# Designing a Minibinder against a Tick Lipocalin

The target is a lipocalin/cytosolic fatty-acid binding domain-containing protein from Ixodidae, the hard ticks.

Target sequence: MAALVAFTFSAATFLTLSGALGQKVILMENFDPAQVEGMWYVVQRTASLYNDSAGCTTYNAKHKDGAIYEVEVDYMGKSNAMVKKMLRVVEDSDHPAQFYFADQDKRRVAVSFLGTDYKNWNVAYGYVFEGVPVYGVSSRTPVLDPKYLEEANEILKKNEVYGTMEICQPRQVK

Starting binder, a 65-residue minibinder: MTRREQLRKILKEMAKRYSREEIVEQLPDLLDLFAFFGGGFDDDDDDDDEEGIRFMEEILDEVLA

Predicted starting complex, target first:
């Protein structure tokens, strides 16, 4: 009698996010955060809110302690200068592909990995509750081989991600 | 849709459920999210996001007016 009750949980508890249009975001299964550490080049992403489209962001993620990761982000500022920013994110204990910028008591802004082969590409999705989603395709190299970009774009299509997308050009050395 | 119009839409949706104070509390995290995906607001490596936060607060106040 008691054992049957333990198996009534629905798969719906696995889907933790809704987009502004009611879309569900499907997190990557069997995600290994250790394998996404290191350098990534953001090669395709939601249009920037600033006029800095001349360059692409790069980030370098490192595990620090427990569920905490530090991410060093290098981006082109609005006056075309390189800026370095350190971010801290916390891995979700129940959903390893999901990382919060706030501590666990204020889980209102997150980055979720939708897919990756770890060695070439990843697809990430950012959300602010029920606001406009942001998303990105990142590469281990400054230019992503078109076959991997196609794989990444298929993940975006499966998640019905909507929005203006920009292809980042490699940075001009300043 | 302009980038400012996109941010206005985000803040307007948040304003439906949260007070100004609650939204302002989240602005640093929202800036971090945008920086992660490609595009920070500030031009100096020693800045504290003050320009970006003020920019978003101005839009929020327009939404709440």
């Amino acid at each position: 009698m008691a054992a049957l009750v333990a198996f009534t949980f629905s798969a719906a508890t696995f889907l933790t996010l809704s987009g502004a249009l009611g879309q569900k975001v499907i997190l990557m299964e069997n995600f290994d955060p250790a394998q996404v550490e290191g350098m990534w080049y953001v090669v395709q992403r939601t249009a920037s809110l600033y006029n800095d489209s001349a360059g692409c962001t790069t980030y370098n993620a490192k595990h620090k302690d427990g569920a905490i990761y530090e991410v060093e982000v290098d981006y082109m500022g609005k006056s075309n200068a390189m800026v370095k920013k350190m971010l801290r994110v916390v891995e979700d204990s129940d959903h390893p592909a999901q990382f919060y910028f706030a501590d666990q008591d204020k889980r209102r802004v997150a980055v979720s990995f939708l897919g990756t082969d770890y060695k070439n590409w990843n697809v990430a999705y950012g959300y602010v509750f029920e606001g406009v989603p942001v998303y990105g395709v990142s590469s281990r190299t400054p230019v992503l081989d078109p076959k991997y970009l196609e794989e990444a774009n298929e993940i975006l299509k499966k998640n019905e991600v909507y929005g203006t997308m920009e292809i980042c050009q490699p940075r001009q050395v300043k | 849709m302009t980038r400012r119009e996109q941010l206005r839409k985000i803040l307007k949706e948040m304003a439906k459920r949260y007070s100004r104070e609650e939204i302002v509390e989240q602005l640093p995290d929202l800036l971090d999210l945008f920086a992660f995906f490609g595009g920070g607001f500030d031009d100096d490596d020693d800045d504290d996001d003050e320009e970006g936060i003020r920019f978003m607060e101005e839009i929020l106040d327009e939404v709440l007016a």

Every structure and every binding outcome described here was computed from predicted models; none was measured.

## Asp32Glu + Gly40Lys

Asp32Glu + Gly40Lys was predicted to weaken binding to the target relative to the starting design, the first running best. Binder Asp32, on helix 2, had formed a salt bridge with target Lys85 and packed against Leu87 and Phe101. Gly40, in the following loop, made only light contact with target Tyr50, Tyr75 and Met76. The candidate had no reliably modelled interface, so its new contacts cannot be read. Glutamate keeps the negative charge but is longer, which may have suited the space beside Lys85 less well; the lysine may equally have been at fault. Neither mutation was kept.

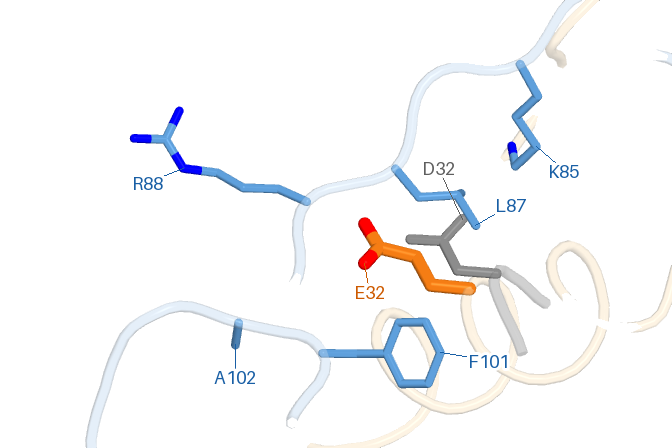
Close-up of Asp32Glu, with the old side chain in gray, the new one in orange, and target residues Lys85, Leu87, Arg88, Phe101 and Ala102 in blue. These views use one predicted model apiece and draw its polar contacts as dashes; only those that persist from model to model count as bonds in the text.

## Glu22Asn + Leu31Val + Phe37Asp + Asp45Thr

Compared with the running best, Glu22Asn + Leu31Val + Phe37Asp + Asp45Thr came out far worse in predicted binding. Phe37, on helix 2, had been the most deeply engaged of the four, lying against target Val111, Ala124, Tyr125, Gly126, Val134, Tyr135 and Gly136. The other three residues made slight contacts: Glu22 with Arg108, Leu31 with Lys85, and Asp45 with Val83 and Lys84. No dependable interface was modelled afterward. A charged aspartate is probably a poor replacement for an aromatic ring in such a largely nonpolar setting, though the mutations were not separated. The starting design remained the running best.

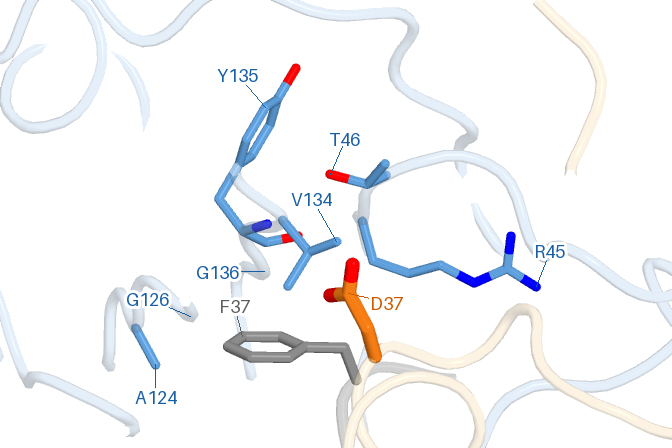
Close-up of Phe37Asp, the variant laid onto the earlier design's pose, with target residues Arg45, Thr46, Ala124, Gly126, Val134, Tyr135 and Gly136.

## Phe36Pro

Following Phe36Pro, this binder was predicted to bind the target far less tightly. Phe36 sits on helix 2, and its ring had packed against target Tyr59, Val71, Phe101 and Val111. This was a single mutation, so the predicted loss belongs to it alone. No trustworthy interface was modelled for the proline version. Proline is smaller, lacks the aromatic ring and tends to disrupt helices, any of which could account for the result. Phe36 was retained.

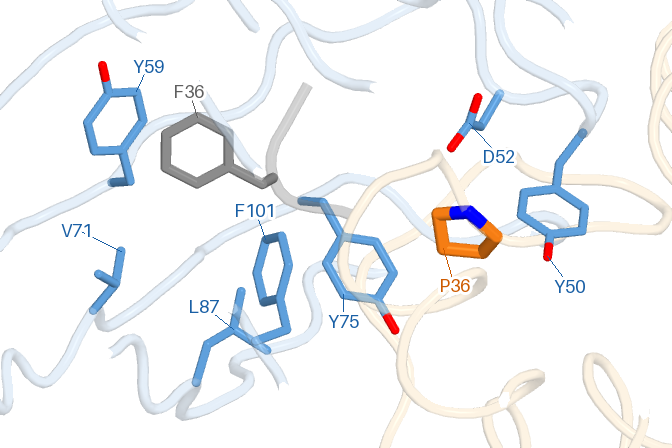
Close-up of Phe36Pro, the variant laid onto the earlier design's pose, with target residues Tyr50, Asp52, Tyr59, Val71, Tyr75, Leu87 and Phe101.

## Gln6Phe + Phe36Leu

Gln6Phe + Phe36Leu was predicted to strengthen binding to the target. On helix 1, Gln6 had only brushed target Ala47 and Leu49; Phe6 packed against Thr46, Ser48, Leu49 and Val134. On helix 2, Leu36 kept contact with target Tyr59 and gained Leu87, but gave up Val71, Phe101 and Val111. The binder's Met1 backbone also gained a hydrogen bond to target Ser48. The added nonpolar surface at position 6 plausibly helped, but the pair was tested together and the credit cannot be divided. Both mutations were carried forward in a new running best.

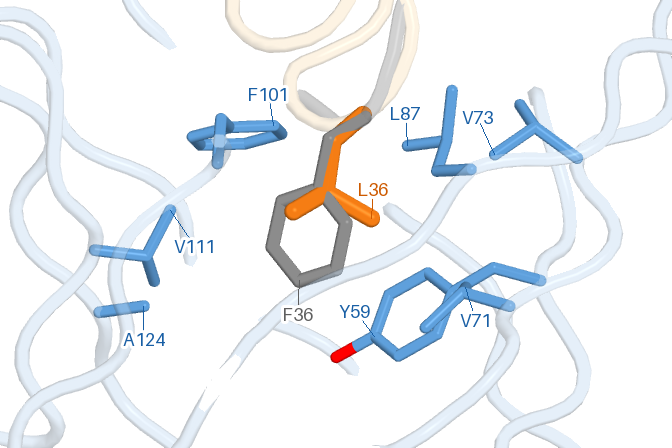
Close-up of Phe36Leu, with target residues Tyr59, Val71, Val73, Leu87, Phe101, Val111 and Ala124.

## Met14Val + Asp29Tyr + Phe34Trp + Asp42Asn

Set against the running best, Met14Val + Asp29Tyr + Phe34Trp + Asp42Asn came out better in predicted binding. On helix 1, Val14 kept the contact with target Phe129 that Met14 had made. On helix 2, Trp34 likewise kept Phe34's contact with target Leu49, while Tyr29 touched Phe101, Arg108 and Val128 where Asp29 had touched Phe101 and Val109. In the loop, Asn42 made light contacts with a wider set of target residues, including Lys78 and Lys85. Binder Arg17 and Tyr18 also gained side-chain hydrogen bonds to the backbone of target Glu130. An aromatic, uncharged residue at position 29 probably suits its mostly nonpolar neighbors, but no single mutation was isolated. All four were carried forward.

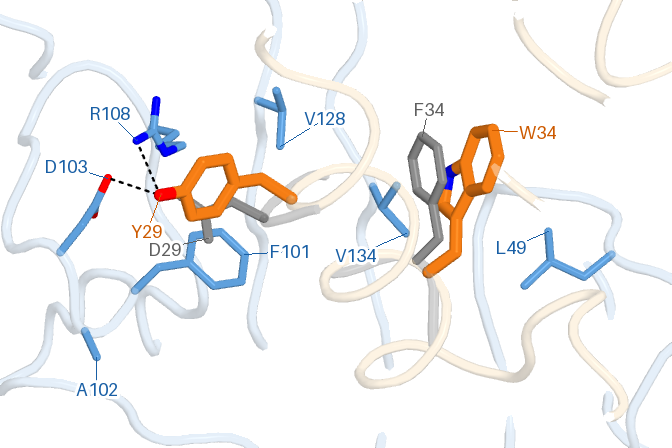
Close-up of Asp29Tyr and Phe34Trp, with target residues Leu49, Phe101, Ala102, Asp103, Arg108, Val128 and Val134.

## Tyr18Met + Gly39Ser

Following Tyr18Met + Gly39Ser, this binder was predicted to bind the target far less tightly. Tyr18, in the loop between helices 1 and 2, had packed against target Phe129 and hydrogen-bonded to the backbone of Glu130. Met18 kept the first contact and lost the second, as its side chain has no hydroxyl group; that loss probably contributed. Gly39, in the loop after helix 2, had lain near target Thr57 and Tyr75, whereas Ser39 lay near Arg45 and Tyr50, again only lightly. Because the mutations came together, the share of each is unknown. The running best stood.

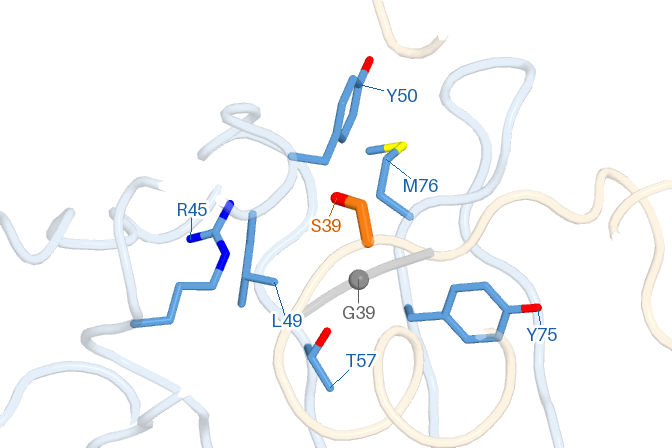
Close-up of Gly39Ser, with target residues Arg45, Leu49, Tyr50, Thr57, Tyr75 and Met76.

## Ile10Phe

Ile10Phe was predicted to weaken binding to the target greatly. Ile10, on helix 1, had packed against target Val132; Phe10 reached both Val128 and Val132. Elsewhere, Arg17 and Tyr18 of the binder lost their hydrogen bonds to the backbone of target Glu130, although Tyr18 formed one to Glu130 itself and binder Glu22 formed a salt bridge with Arg108. The bulkier ring may have disturbed the surrounding contacts, so that more local packing did not mean better predicted binding. Ile10 was kept.

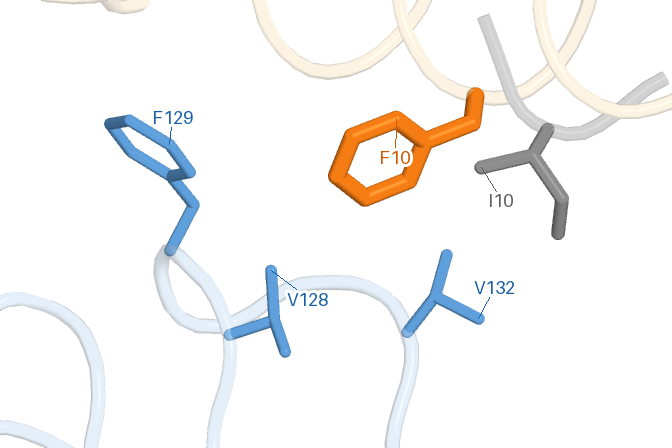
Close-up of Ile10Phe, with target residues Val128, Phe129 and Val132.

## Arg3Gln + Leu36Phe

Measured against the running best in the same predictions, Arg3Gln + Leu36Phe came out worse. Arg3, on helix 1, had packed against target Tyr50 and Lys78, despite sharing a positive charge with Lys78. Gln3 instead packed against Leu49 and hydrogen-bonded to its backbone. On helix 2, Leu36 had by now settled against target Leu87, Ala110 and Val111; Phe36 exchanged the first two for Tyr59 and Val71. Binder Arg17 and Tyr18 lost their hydrogen bonds to the Glu130 backbone. These mixed gains and losses do not clearly explain the outcome. Arg3 and Leu36 stayed.

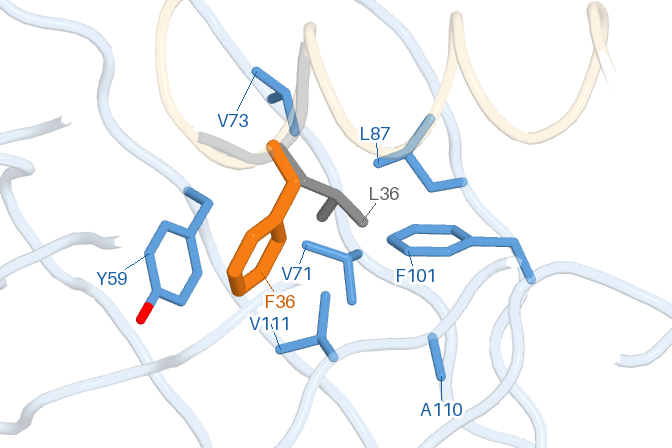
Close-up of Leu36Phe, with target residues Tyr59, Val71, Val73, Leu87, Phe101, Ala110 and Val111.

## Val14Ile + Trp34Ala

Following Val14Ile + Trp34Ala, this binder was predicted to bind the target less tightly. Ile14, on helix 1, packed against target Phe129 just as Val14 had. On helix 2, Trp34 had packed against target Leu49, and Ala34 was left with only a slight contact there. The loss of a large aromatic surface is a likely contributor, but the hydrogen bonds from binder Arg17 and Tyr18 to the Glu130 backbone disappeared as well, and the two mutations were not tested apart. Neither was adopted.

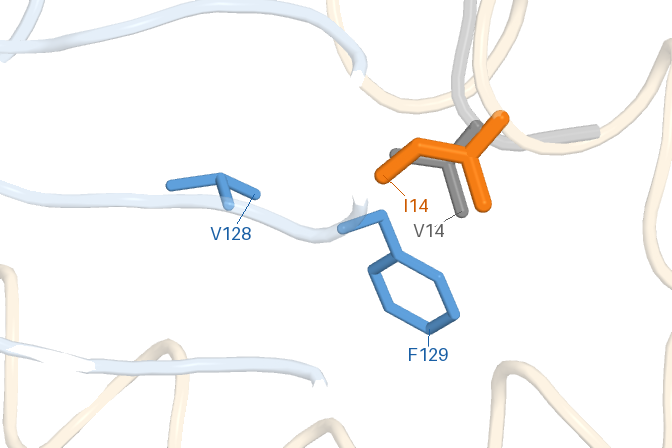
Close-up of Val14Ile, the old binder laid onto the new pose, with target residues Val128 and Phe129.

## Arg3Asp

Arg3Asp was predicted to weaken binding to the target by a large margin. On helix 1, Arg3 had touched target Tyr50 and Lys78; Asp3 kept Tyr50, gained Leu49 and lost Lys78. Reversing the charge near a target lysine might have been expected to help, so charge at this one site does not explain the result. Farther away, binder Arg17 and Tyr18 lost their hydrogen bonds to the Glu130 backbone, and Gln26 lost its hydrogen bond to Arg108. Why one substitution should have had such reach is not clear from the contacts. Arg3 remained.

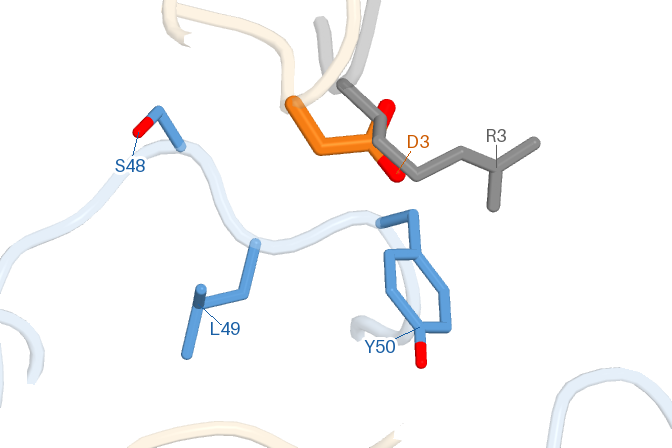
Close-up of Arg3Asp, the old binder laid onto the new pose, with target residues Ser48, Leu49 and Tyr50.

## Phe6Arg + Leu33Ile + Gly40Asp + Asp44Thr

Against the running best, Phe6Arg + Leu33Ile + Gly40Asp + Asp44Thr came out far worse in predicted binding. On helix 1, Phe6 had packed against target Ser48 and Leu49; Arg6 hydrogen-bonded to the backbone of Ala47 and Tyr50 and lay against Asn51. On helix 2, Ile33 kept target Phe101, Gly126, Tyr127 and Val128 but lost Ala110 and Val134. In the loop, Asp40 packed against Ser53, Thr44 made only light contacts, and neighboring Asp45 gained hydrogen bonds around Lys78 and Ser79. The new polar contacts evidently did not offset the cost in the model, perhaps because nonpolar packing was lost at positions 6 and 33. None of the four was retained.

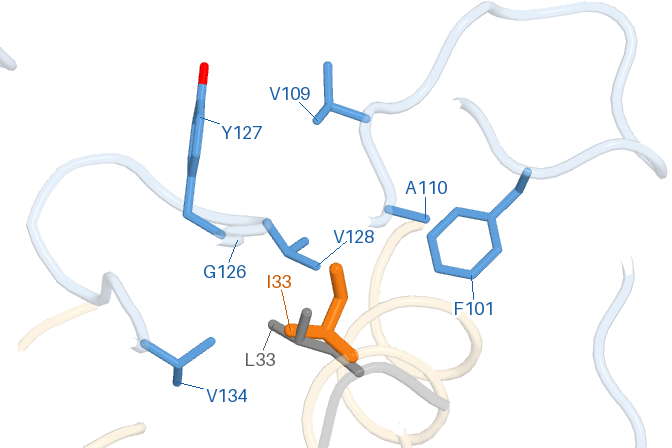
Close-up of Leu33Ile, with target residues Phe101, Val109, Ala110, Gly126, Tyr127, Val128 and Val134.

## Tyr18Phe + Asp32Phe + Phe37Trp + Asp43Glu

Following Tyr18Phe + Asp32Phe + Phe37Trp + Asp43Glu, this binder was predicted to bind the target far less tightly. Phe18 kept its packing against target Phe129 but lost the hydrogen bond to the Glu130 backbone. Phe32 lay against Lys85 and Leu87 without the salt bridge that Asp32 had made to Lys85. Trp37 gained target Val42 and Val111 while losing Tyr125, Gly126 and Tyr135. In the loop, Glu43 formed a salt bridge with Lys78, replacing Asp43's hydrogen bond to Ser79. Removing a negative charge opposite Lys85 was probably costly, but it was one change among four. The running best was unchanged.

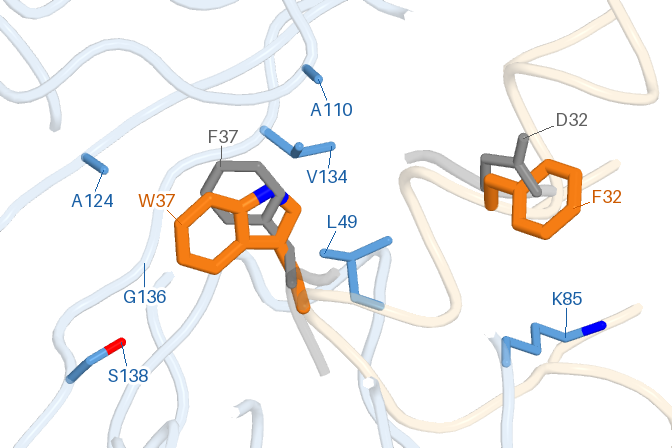
Close-up of Phe37Trp and Asp32Phe, with target residues Leu49, Lys85, Ala110, Ala124, Val134, Gly136 and Ser138.

## Tyr18Arg + Tyr29Lys

Tyr18Arg + Tyr29Lys was predicted to weaken binding to the target severely. Arg18 formed a salt bridge with target Glu130, but gave up both the packing against Phe129 and the hydrogen bond to the Glu130 backbone. On helix 2, Lys29 kept target Phe101 and Arg108 and gained Gln104, but lost Val128. Placing a positive lysine beside the positive Arg108 was probably unfavorable, though the effect of position 18 cannot be separated from it. Both tyrosines were kept.

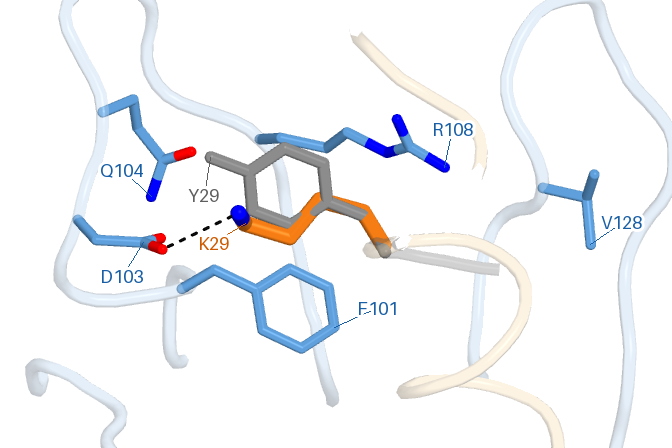
Close-up of Tyr29Lys, with target residues Phe101, Asp103, Gln104, Arg108 and Val128.

## Tyr29Asn + Asp32Glu + Leu33Arg + Gly39Lys

Beside the running best, Tyr29Asn + Asp32Glu + Leu33Arg + Gly39Lys came out far worse in predicted binding. Three of the mutations fell on helix 2. There, Tyr29 had packed against target Phe101, Arg108 and Val128; Asp32 had paired with Lys85; and Leu33 had been surrounded by Phe101, Ala110, Gly126, Tyr127, Val128 and Val134. Gly39, in the loop, had made light contacts only. The model offered no dependable interface for the candidate. A charged arginine in Leu33's mostly nonpolar surroundings is a likely problem, but not a proven sole cause. All four residues reverted.

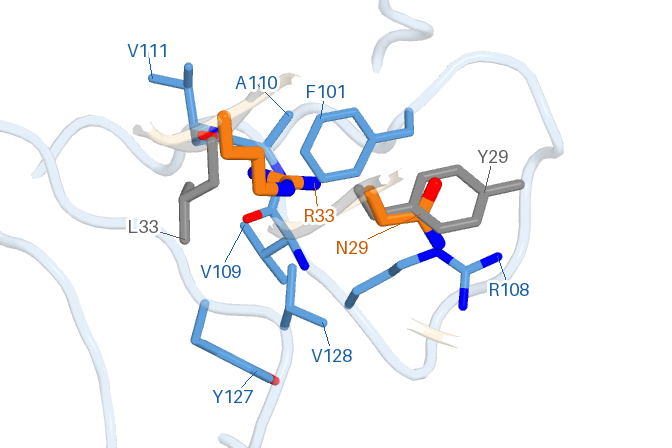
Close-up of Leu33Arg and Tyr29Asn, the variant laid onto the earlier design's pose, with target residues Phe101, Arg108, Val109, Ala110, Val111, Tyr127 and Val128.

## Gln26Gly

Following Gln26Gly, this binder was predicted to bind the target more tightly. Gln26, near the start of helix 2, had hydrogen-bonded to target Arg108 and packed against Arg108, Val128 and Phe129. Gly26 retained only slight contact with those same three residues. The mutation stood alone, so the predicted gain is its own, yet the contacts listed locally were reduced and do not explain it. Glycine's small size may have relieved crowding, but that is conjecture. Gly26 was carried forward in a new running best.

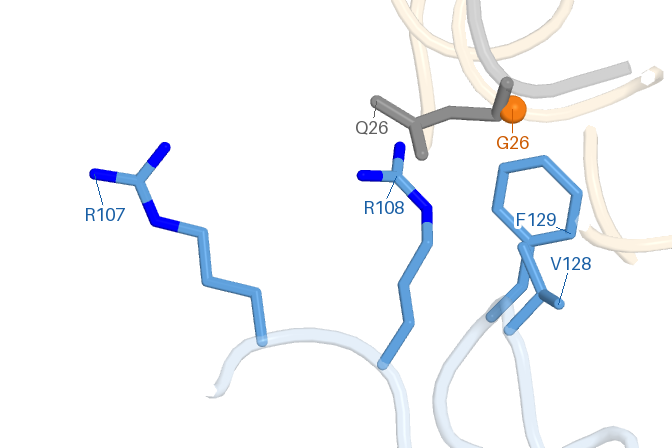
Close-up of Gln26Gly, with target residues Arg107, Arg108, Val128 and Phe129.

## Val14Tyr + Ala35Glu

Val14Tyr + Ala35Glu was predicted to weaken binding to the target by a wide margin. On helix 1, Tyr14 kept target Phe129 and added Val132. On helix 2, Ala35 had made only slight contacts, whereas Glu35 formed a salt bridge with Lys85 and a hydrogen bond to Tyr75. Against these gains, binder Ile23 lost its packing against Phe129, and the backbone of Gly38 lost its hydrogen bond to Arg45. The larger side chains may have displaced those neighbors; which one mattered more is unknown. Val14 and Ala35 were kept.

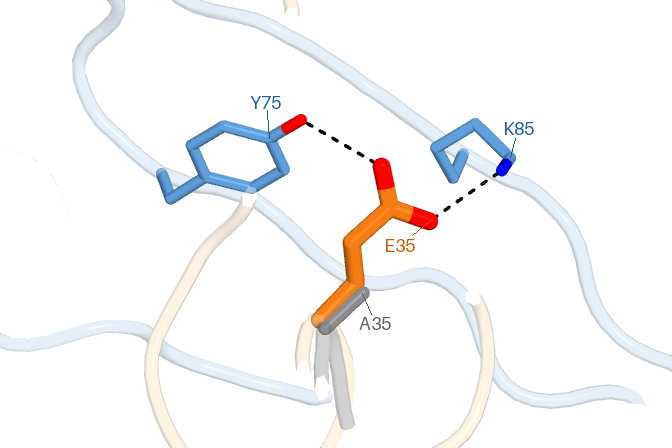
Close-up of Ala35Glu, with target residues Tyr75 and Lys85.

## Glu25Arg + Tyr29Trp + Asp32Glu + Leu36Gln

Judged against the running best, Glu25Arg + Tyr29Trp + Asp32Glu + Leu36Gln came out far worse in predicted binding. All four positions lie on helix 2. Glu25 had lightly touched target Arg108; Tyr29 had packed against Phe101, Gln104, Arg108 and Val128; Asp32 had paired with Lys85; and Leu36 had packed against Val71, Leu87 and Ala110. No reliable interface was modelled for the candidate. Arginine near Arg108 brings like charges together, and glutamine puts a polar group among nonpolar neighbors, so either may have hurt. The mutations were not carried forward.

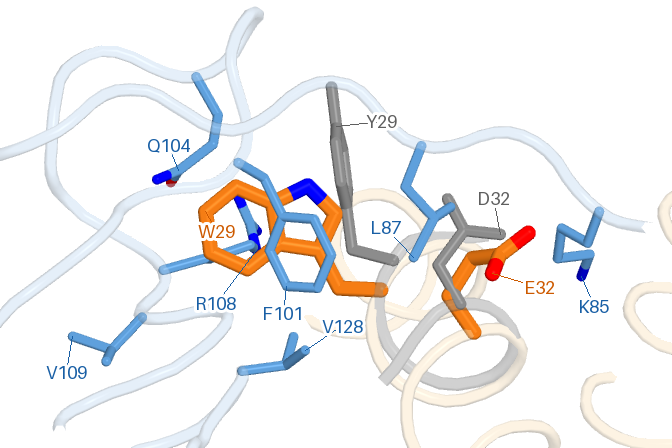
Close-up of Tyr29Trp and Asp32Glu, the variant laid onto the earlier design's pose, with target residues Lys85, Leu87, Phe101, Gln104, Arg108, Val109 and Val128.

## The best design

The overall best was the design completed by Gln26Gly. It also carried Gln6Phe, Met14Val, Asp29Tyr, Phe34Trp, Phe36Leu and Asp42Asn, and was predicted to bind far better than the starting design.

Final binder: MTRREFLRKILKEVAKRYSREEIVEGLPYLLDLWALFGGGFNDDDDDDDEEGIRFMEEILDEVLA

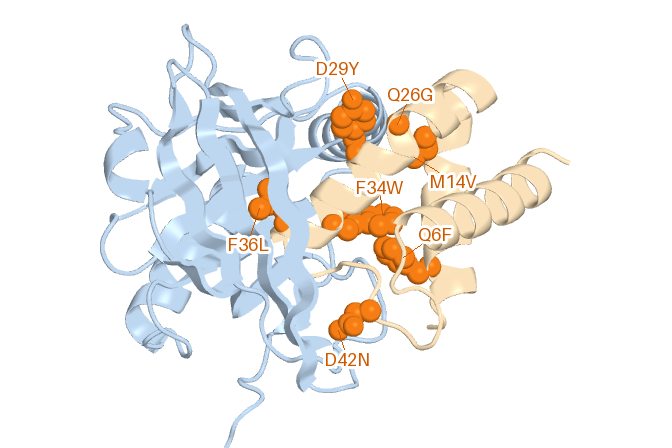
The whole final complex, with the target in pale blue, the binder in pale orange, and the side chains that differ from the start as orange spheres.

## What this target wants from a binder

The predictions favor a nonpolar helix 2 with one well-placed acid. Leu33 and Phe37 sit among mainly nonpolar target residues, and every candidate that altered either was predicted to be far worse, though always with other mutations present. Position 36 favors leucine: proline alone was strongly unfavorable, while phenylalanine and glutamine fared poorly in combinations. Tyrosine is favored at position 29 over asparagine, lysine or tryptophan, again from combined tests. Asp32 faces target Lys85, and neither glutamate nor phenylalanine appeared in a successful candidate.

On helix 1, the predictions favor a nonpolar residue at position 6, modest size at positions 10 and 14, and arginine at position 3. The evidence is firmest for Ile10 and Arg3, where single mutations to phenylalanine and aspartate, respectively, were strongly unfavorable. Between the helices, Tyr18 combines packing against target Phe129 with a hydrogen bond to the Glu130 backbone, and none of its replacements kept both. Glycine is favored at position 26, for reasons the contacts leave open.

What to avoid is charge or polarity in the nonpolar parts of helix 2, proline at position 36, and extra positive charge near target Arg108. New contacts are also an unreliable guide by themselves: Ile10Phe and Val14Tyr + Ala35Glu both gained some, yet were predicted to bind far less tightly.